Engineer: What chemical problem does this site pose?

Analyst: The target, a HIT domain-containing protein from a Patescibacteria bacterium, presents helices and loops where leucines sit among acidic and basic side chains. A binder has to cover the greasy spots while accommodating the charges beside them. Every structure and binding effect here comes from computation, not measurement.

Engineer: The target sequence is: MNMVKNNFPDVCGCCRDYVLPEKQKTVYQWELCSVIIPKKPSVDRKDGGHLILFPHRHITKRSDLLPNEAIALMRSSMIVEQALYDVLLSLGIDLVNVNIGDYGNRKADEPFEKRHLHLHFYGRVRDDKNFSHKEYLCLPPKGSKYYDSIVPFSEKDRKLLRKRIEELDNERRFDFGKN

The starting minibinder is: SDDDEEELEELEQLERALSILLRQINEGAEDRDIRNALIVILQFYDDIDEDSRRRMERFAQSKGSLTEEDREELRRVIRRALRNVRREIRRRRR

Predicted structure:
């Protein structure tokens, strides 16, 4: 199979996750985008967790999206958000909000090949002991001890999220036909 | 035993899930969110008493708007399920 020539799996993590997906990391893969569990999450699973959604084509900004990619990415983001609410509730995690953000890729000084558009999904729980859900999520600097104890979504969580995403993917309200 | 500990943990997780859903209903959660939560809770757990399960399934599968009366009945069903789960948790901790 021919890989898209604008992908850089040797130096771009998102490209690598699309071209060489890892079972324990990939939650779901659509035609134009994928949702994954980052290996080094910023929000602990008990505190709402952290997922990343990214378009497969290597672009750096949302304004670079083609129309069909923009529709696909928005649709997938809606499904991912709902799956987080549904699954975490059932696990007894009191998710009160999901912060969804594109922060312009913090590697602005890096070459184009290392920068890839991606959306963060940060769960926010009612009784978060680190960051009140009523305040901005002010993540500590890279290298902080805060990140040493952060637990990603487990393999069980991944399977539940995947199953729920599959169910939601087939719901009529998410049928974004082109007509 | 390890099985007993896992069963207790599942009951405690269920207690939290039902408590959260009850609060969301009290806070005016939308019908779709309530139904989604019911579907997933009923899929994950076997520990809900049969009467409560049957009534929750009816709401999860219902069509149309959940009336104020429907929401009041659902709250009563969830509170009953919570009491039963909490009683079983206390029993196992003894």
């Amino acid at each position: 199979m021919n890989m898209v020539k604008n992908n850089f799996p040797d130096v771009c993590g998102c490209c690598r996750d699309y071209v060489l997906p890892e079972k324990q990391k990939t939650v779901y893969q659509w035609e134009l985008c994928s949702v994954i569990i980052p290996k080094k999450p910023s929000v602990d699973r008990k505190d709402g967790g952290h997922l990343i959604l990214f378009p497969h084509r290597h672009i750096t900004k949302r304004s670079d999206l083609l129309p069909n990619e923009a529709i696909a990415l928005m649709r997938s983001s809606m499904i991912v958000e709902q799956a987080l609410y549904d699954v975490l509730l059932s696990l007894g995690i009191d998710l009160v909000n999901v912060n969804i953000g594109d922060y312009g890729n913090r590697k602005a000084d890096e070459p184009f090949e290392k920068r890839h558009l991606h959306l963060h999904f940060y769960g926010r729980v009612r009784d978060d002991k680190n960051f009140s859900h009523k305040e901005y999520l002010c993540l500590p600097p890279k290298g902080s001890k805060y990140y040493d104890s952060i637990v990603p979504f487990s393999e069980k969580d991944r399977k539940l999220l995947r199953k729920r995403i599959e169910e939601l993917d087939n719901e009529r309200r998410f049928d974004f036909g082109k007509n | 035993s390890d099985d007993d500990e896992e069963e207790l943990e599942e009951l405690e997780q269920l207690e939290r899930a039902l408590s959260i859903l009850l609060r969301q209903i009290n806070e005016g959660a939308e019908d779709r969110d309530i139904r989604n939560a019911l579907i997933v809770i009923l899929q994950f757990y076997d520990d809900i008493d049969e009467d409560s399960r049957r009534r929750m399934e009816r709401f999860a599968q219902s069509k149309g708007s959940l009336t104020e009366e429907d929401r009041e009945e659902l709250r009563r069903v969830i509170r009953r399920a919570l009491r039963n789960v909490r009683r079983e948790i206390r029993r196992r901790r003894r």

How do they meet?

Analyst: The binder's first helix lies along target residues L89 to D94 and reaches R126. Its second helix faces the target's D86, L89, S90, L160 and R164. All mutations are in the binder, and the partners I name for them belong to the target.

Engineer: Round one is Q13Y+D33N. Q13 rests against the target's L91, and D33 grazes Q82. What happens?

Analyst: The variant is predicted to bind more weakly than the starting design. It has no reliable placement on the target, so contacts cannot tell us which mutation is responsible.

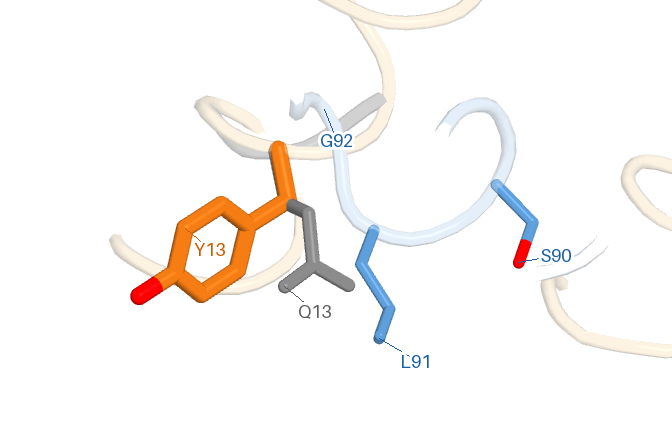
Q13Y beside target S90, L91 and G92, with the old side chain gray, the new one orange and target residues blue. These views use one predicted model apiece and draw its polar contacts as dashes; the text follows the consensus of the predictions, so the two can differ.

Engineer: What about R23D+Q43Y? R23 forms a salt bridge with target D94 while lying against the similarly charged R126. Q43 only brushes K163 and E167.

Analyst: This pair is predicted to bind much more weakly, with no dependable pose. Aspartate would face D94 with the same charge, a plausible cost, though the tyrosine may contribute.

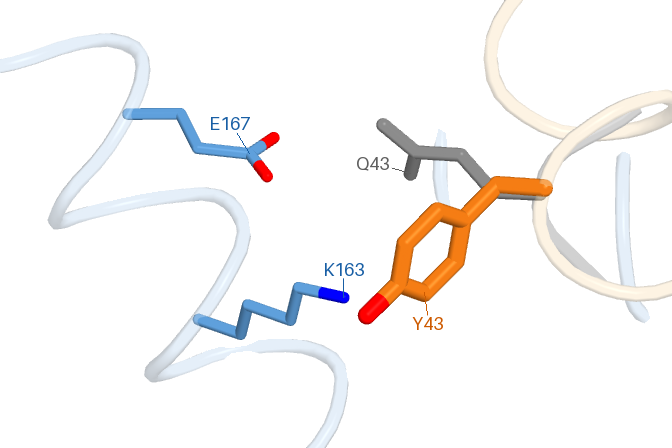
Q43Y near target K163 and E167, overlaid on the earlier pose.

Engineer: Next comes I20V+R23N+D33E+N36T. I20 covers target L89, G92 and D94, while N36 touches D86 and hydrogen-bonds to R164. R23 and D33 sit as before.

Analyst: Much weaker binding is predicted, and the placement is uncertain. Neutral asparagine cannot keep the salt bridge to D94, but any of the four mutations could matter.

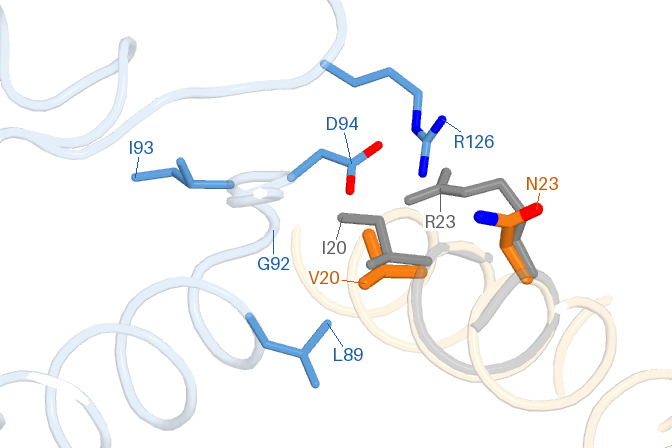
I20V+R23N near target L89, G92, I93, D94 and R126, overlaid on the earlier pose.

Engineer: And I20V+R23D+E27D+D33E? The additional position, E27, has a salt bridge to the target's R126.

Analyst: That combination is also predicted to bind far more weakly, without a settled pose. Reversing one charge and shortening another side chain may disrupt both neighboring salt bridges.

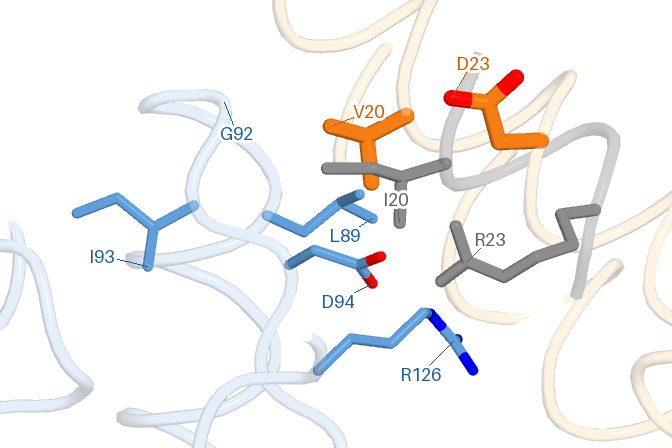
I20V+R23D with target L89, G92, I93, D94 and R126.

Engineer: In R16F+V40I, R16 starts against target G92, and V40 against S90 and R164.

Analyst: The prediction is for much weaker binding. An aromatic ring or an extra methyl group might crowd the interface, but there is no trustworthy pose to check that against.

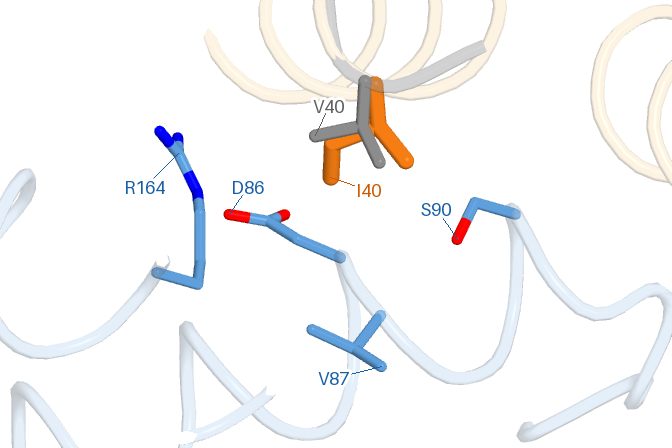
V40I among target D86, V87, S90 and R164, overlaid on the earlier pose.

Engineer: How does I41L+F44N fare? I41 has no lasting target contact, and F44 leans on the target's L160.

Analyst: It is predicted to bind much more tightly and becomes the best design so far. L41 now packs against L89 and S90, and N44 hydrogen-bonds to S90. Leucine's different branching may let it reach the surface, while asparagine offers the serine a polar partner. Their contributions cannot be separated.

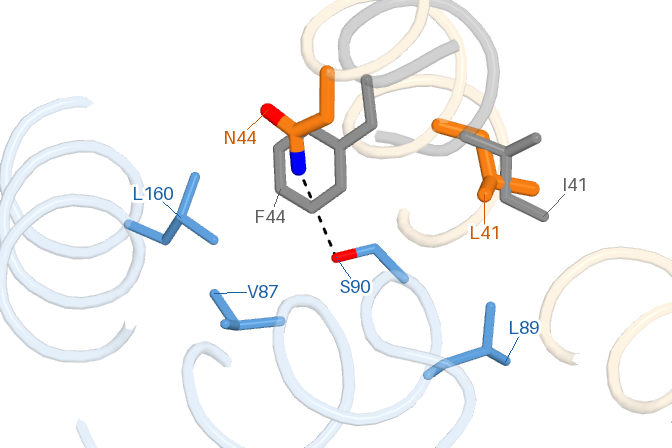
I41L+F44N with target V87, L89, S90 and L160.

Engineer: On that background, take R32A+Q43R. R32 lies against target R173 despite their like charges, and Q43 now hydrogen-bonds to E167.

Analyst: Compared with the best design so far, it is predicted to bind far more weakly and has no convincing pose. Any relief from repulsion may be outweighed by lost packing, or by placing arginine near the target's K163 and R164.

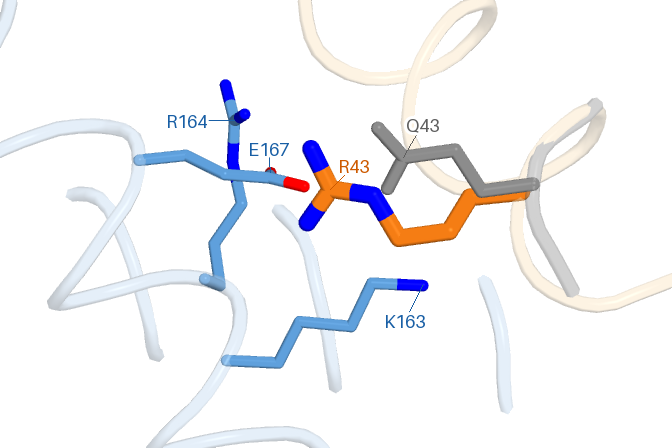
Q43R near target K163, R164 and E167, overlaid on the earlier pose.

Engineer: Then I20S+D33Y+Q43W+N44I? I20 touches target L89 and G92 through D94, D33 skims Q82, and Q43 and N44 hydrogen-bond to E167 and S90 respectively.

Analyst: Predicted binding is much weaker, with no clear placement. Serine offers little nonpolar cover, and isoleucine cannot make the side-chain hydrogen bond to S90, so several losses may add up.

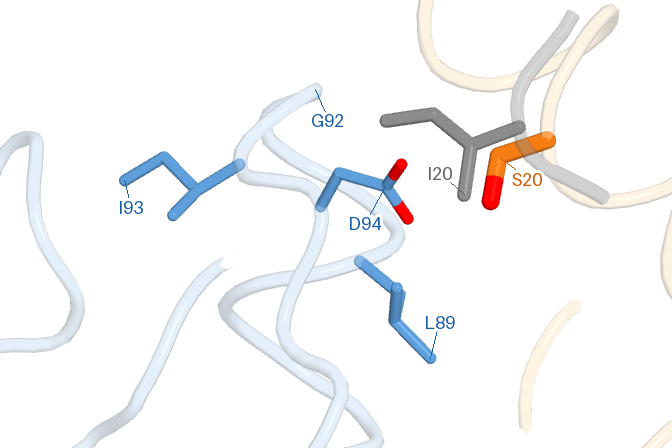
I20S with target L89, G92, I93 and D94.

Engineer: Consider D3E+I20V+E30T+N36D. D3 and E30 have no steady partners, I20 sits as before, and N36 meets target D86 and R164.

Analyst: This set is predicted to bind much more weakly, and its pose is unresolved. Aspartate at 36 could attract R164 but also repel D86. That is only one candidate explanation.

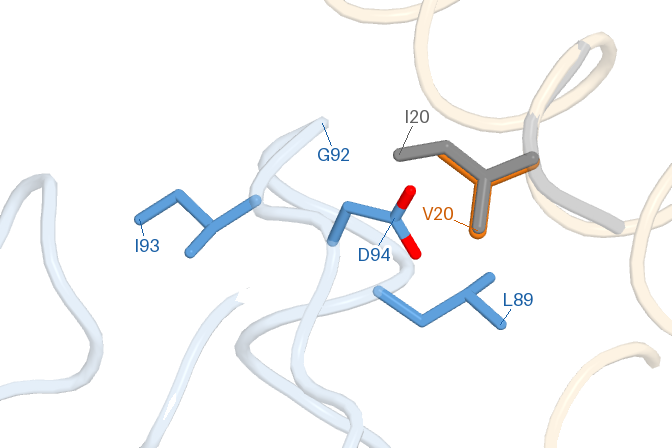
I20V near target L89, G92, I93 and D94, overlaid on the earlier pose.

Engineer: What does Q13E+I39W do? Q13 contacts target L91, and I39 just reaches R164.

Analyst: It is predicted to bind more weakly. E13 gains a salt bridge to K156 and W39 a hydrogen bond to E167, but the L91 contact and Q43's bond to E167 disappear. The new polar contacts apparently fail to repay what they displace.

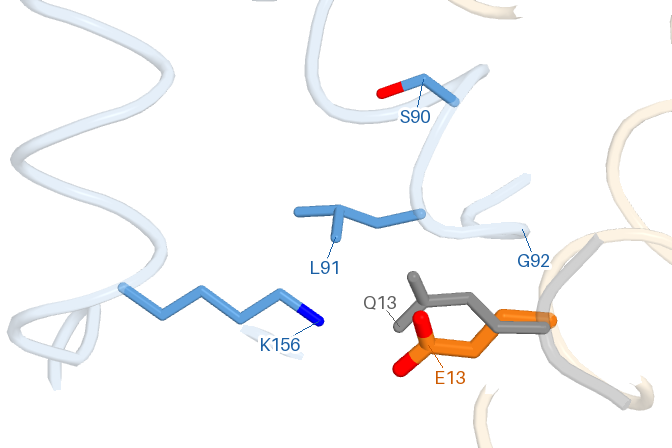
Q13E with target S90, L91, G92 and K156.

Engineer: I20F+R32T changes the residue covering target L89 and the adjoining loop, plus the arginine against R173.

Analyst: The variant is expected to bind far more weakly, with no reliable pose. Phenylalanine may be too bulky there, although losing R32 could also explain it.

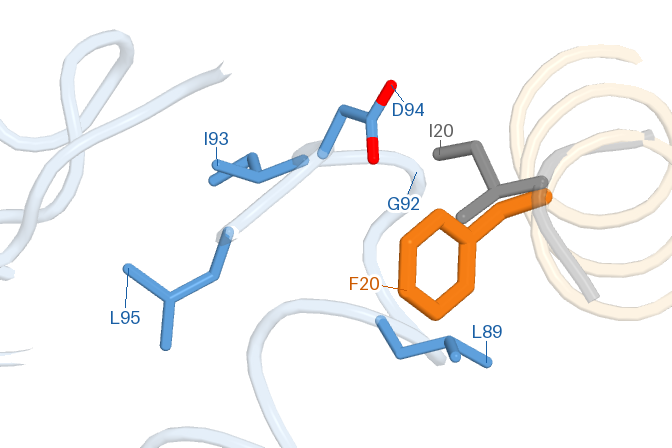
I20F near target L89 and G92 through L95, overlaid on the earlier pose.

Engineer: Now Q24M+I39V+L41I+Q43R. Q24 lightly touches target L89, D94 and L95, and I39 grazes R164. L41 packs against L89 and S90, and Q43 bonds to E167.

Analyst: These are predicted to make binding much weaker. The binder adopts a different pose, with M24 on S90 and R43 bridging to D94 and D127 beside the positive R126. V39 has no steady contact, and I41 hardly reaches L89. The new salt bridges probably do not compensate for the original fit.

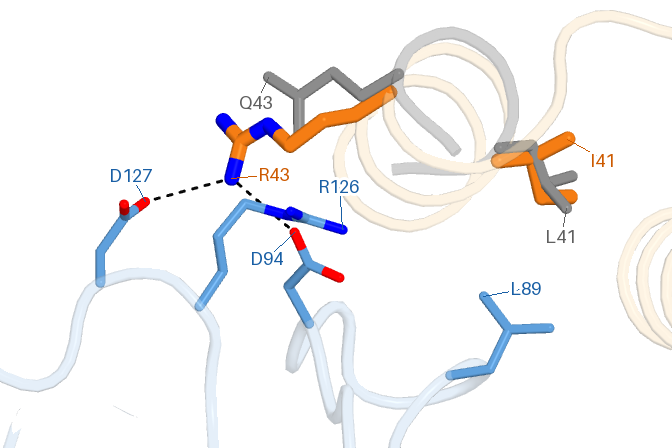
Q43R+L41I with target L89, D94, R126 and D127, the old binder overlaid on the new pose.

Engineer: What of Q13I+Y45N? Q13 lies on target L91, and Y45, in a binder loop, hydrogen-bonds to the backbone of S90.

Analyst: Tighter binding is predicted, making this the best design so far. I13 and N45 keep those same contacts. N44 gains packing against S90 and L160, while V40 loses S90 and L41 loses both L89 and S90. Isoleucine may suit the leucine better than glutamine does, but neither mutation is isolated.

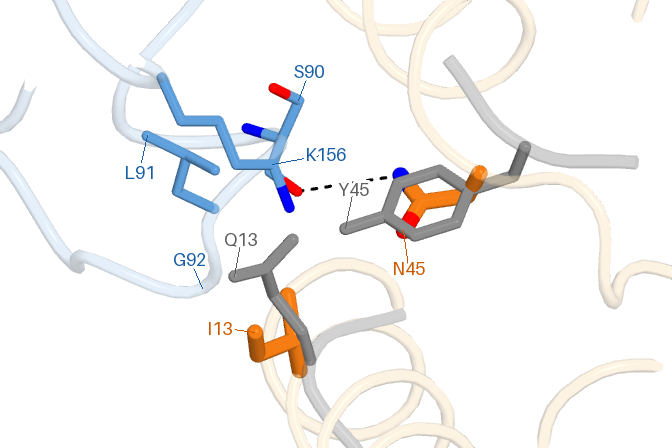
Q13I+Y45N with target S90, L91, G92 and K156.

Engineer: From there, R23A+I39M alters the arginine touching target D94 and R126, and the isoleucine brushing R164.

Analyst: The pair is predicted to bind more weakly. A23 has no lasting contact, while M39 still only brushes R164. The missing salt bridge is the likeliest cause, consistent with the earlier replacements of R23.

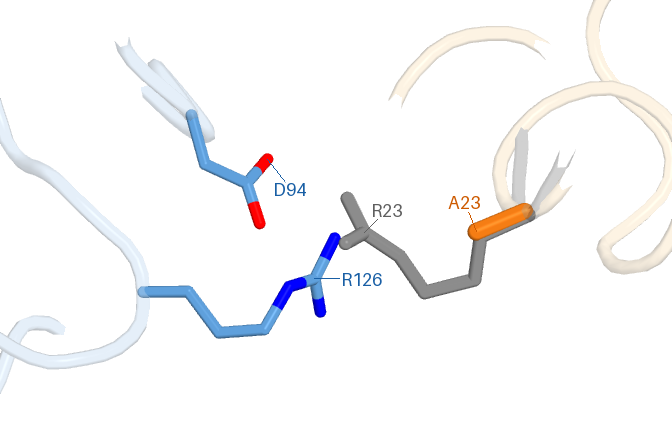
R23A with target D94 and R126.

Engineer: And I20R+Q24V? I20 packs against target L89, G92 and D94, while Q24 makes glancing contact with L89 and L95.

Analyst: Binding is predicted to be far weaker, and no pose is convincing. A long, charged side chain may fit poorly at 20 even with D94 nearby, though the valine could share the blame.

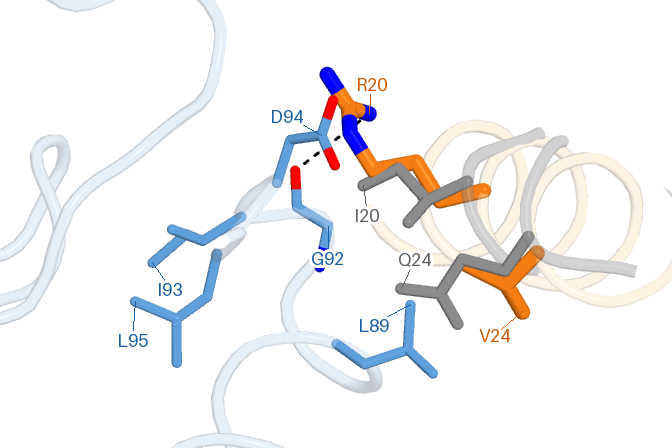
I20R+Q24V with target L89 and G92 through L95.

Engineer: I20V+Q24R+I25V+V77I changes those same two contact residues, along with I25 and V77, which have no steady target partners.

Analyst: This one is predicted to bind more tightly and is carried forward as the best design so far. R24 hydrogen-bonds to the backbones of target Y85 and L95 and packs against L89. V20 keeps L89 and D94, the binder's L21 and L41 both gain contact with L89, and V25 and I77 stay off the target. Arginine's reach and hydrogen-bond donors offer a plausible explanation, but no mutation can claim sole credit. I20V also appeared in three combinations with weaker predicted binding, so its company seems to matter.

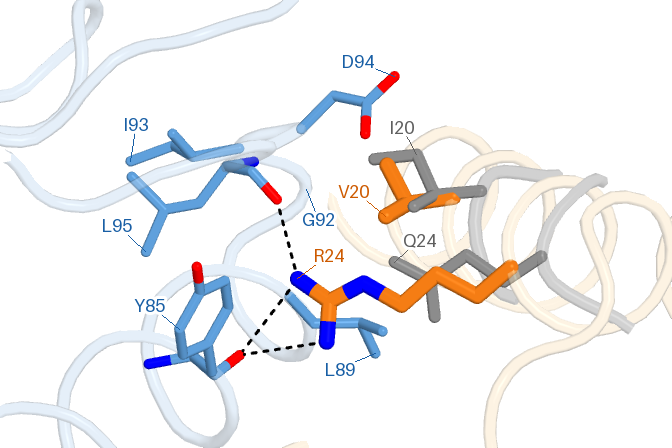
I20V+Q24R with target Y85, L89 and G92 through L95.

Engineer: Take R24M+N36H+V40N+N44Y. R24 holds the contacts you just described, and N36 bonds to target R164. V40 touches D86, V87 and R164, while N44 bonds to S90 and packs against it and L160.

Analyst: The variant is predicted to bind much more weakly, with no dependable placement. Methionine cannot reproduce arginine's hydrogen bonds, and the other three mutations may disturb the second helix's fit.

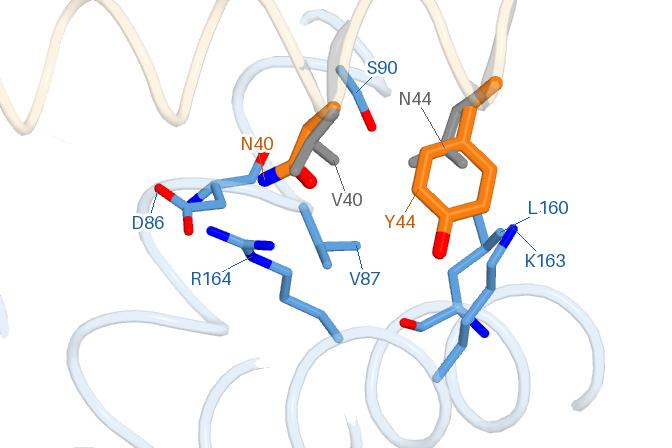
V40N+N44Y near target D86, V87, S90, L160, K163 and R164, overlaid on the earlier pose.

Engineer: What about E27F+A37K? E27 pairs with target R126, and A37 sits against L89.

Analyst: Far weaker binding is predicted. F27 finds no steady partner. K37 packs against Y85, D86 and L89 and forms a salt bridge with D86, but the binder's L21 and R24 lose L89. R24 also gives up its Y85 bond and pairs with D94 near the positive R126, while the binder's D33 ends up close to the negative D86. Lysine may crowd the L89 patch, on top of the lost R126 salt bridge.

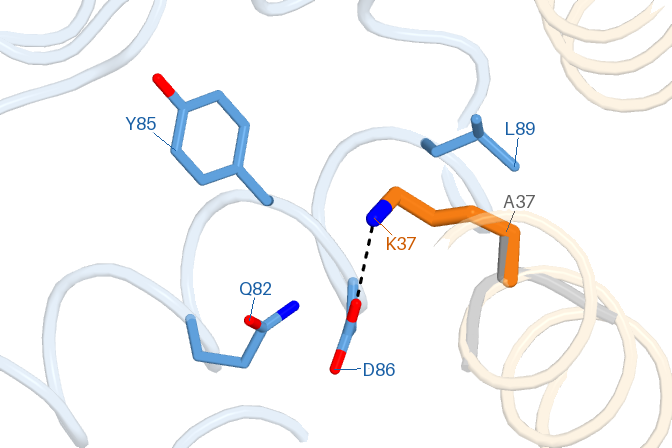
A37K with target Q82, Y85, D86 and L89.

Engineer: Which design is best overall?

Analyst: The one from round sixteen, carrying Q13I+I20V+Q24R+I25V+I41L+F44N+Y45N+V77I. Its modelled interface is confident, and it is predicted to bind much more tightly than the start.

Its sequence is: SDDDEEELEELEILERALSVLLRRVNEGAEDRDIRNALIVLLQNNDDIDEDSRRRMERFAQSKGSLTEEDREELRRIIRRALRNVRREIRRRRR

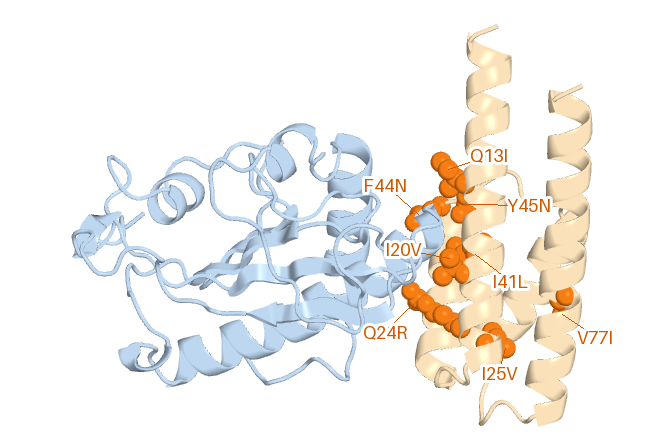
The final complex, with the target pale blue, the binder pale orange and side chains that differ from the start as orange spheres.

Engineer: So what does this target want from a binder?

Analyst: The predictions favor compact nonpolar side chains around the target's L89, supplied by binder V20, L21, A37 and L41, with I13 on L91 and V40 against V87. Around those, they favor well-placed polar groups: binder R24 reaching the Y85 and L95 backbones, N44 and N45 bonding to S90, N36 to R164 and Q43 to E167. Binder R23 and E27 supply opposite charges for the target's D94 and R126.

They argue against removing those salt bridges, putting bulky or charged residues at binder positions 20 and 37, or adding a salt bridge at the expense of existing packing. Since the mutations always come in groups, these preferences for individual positions remain inferences.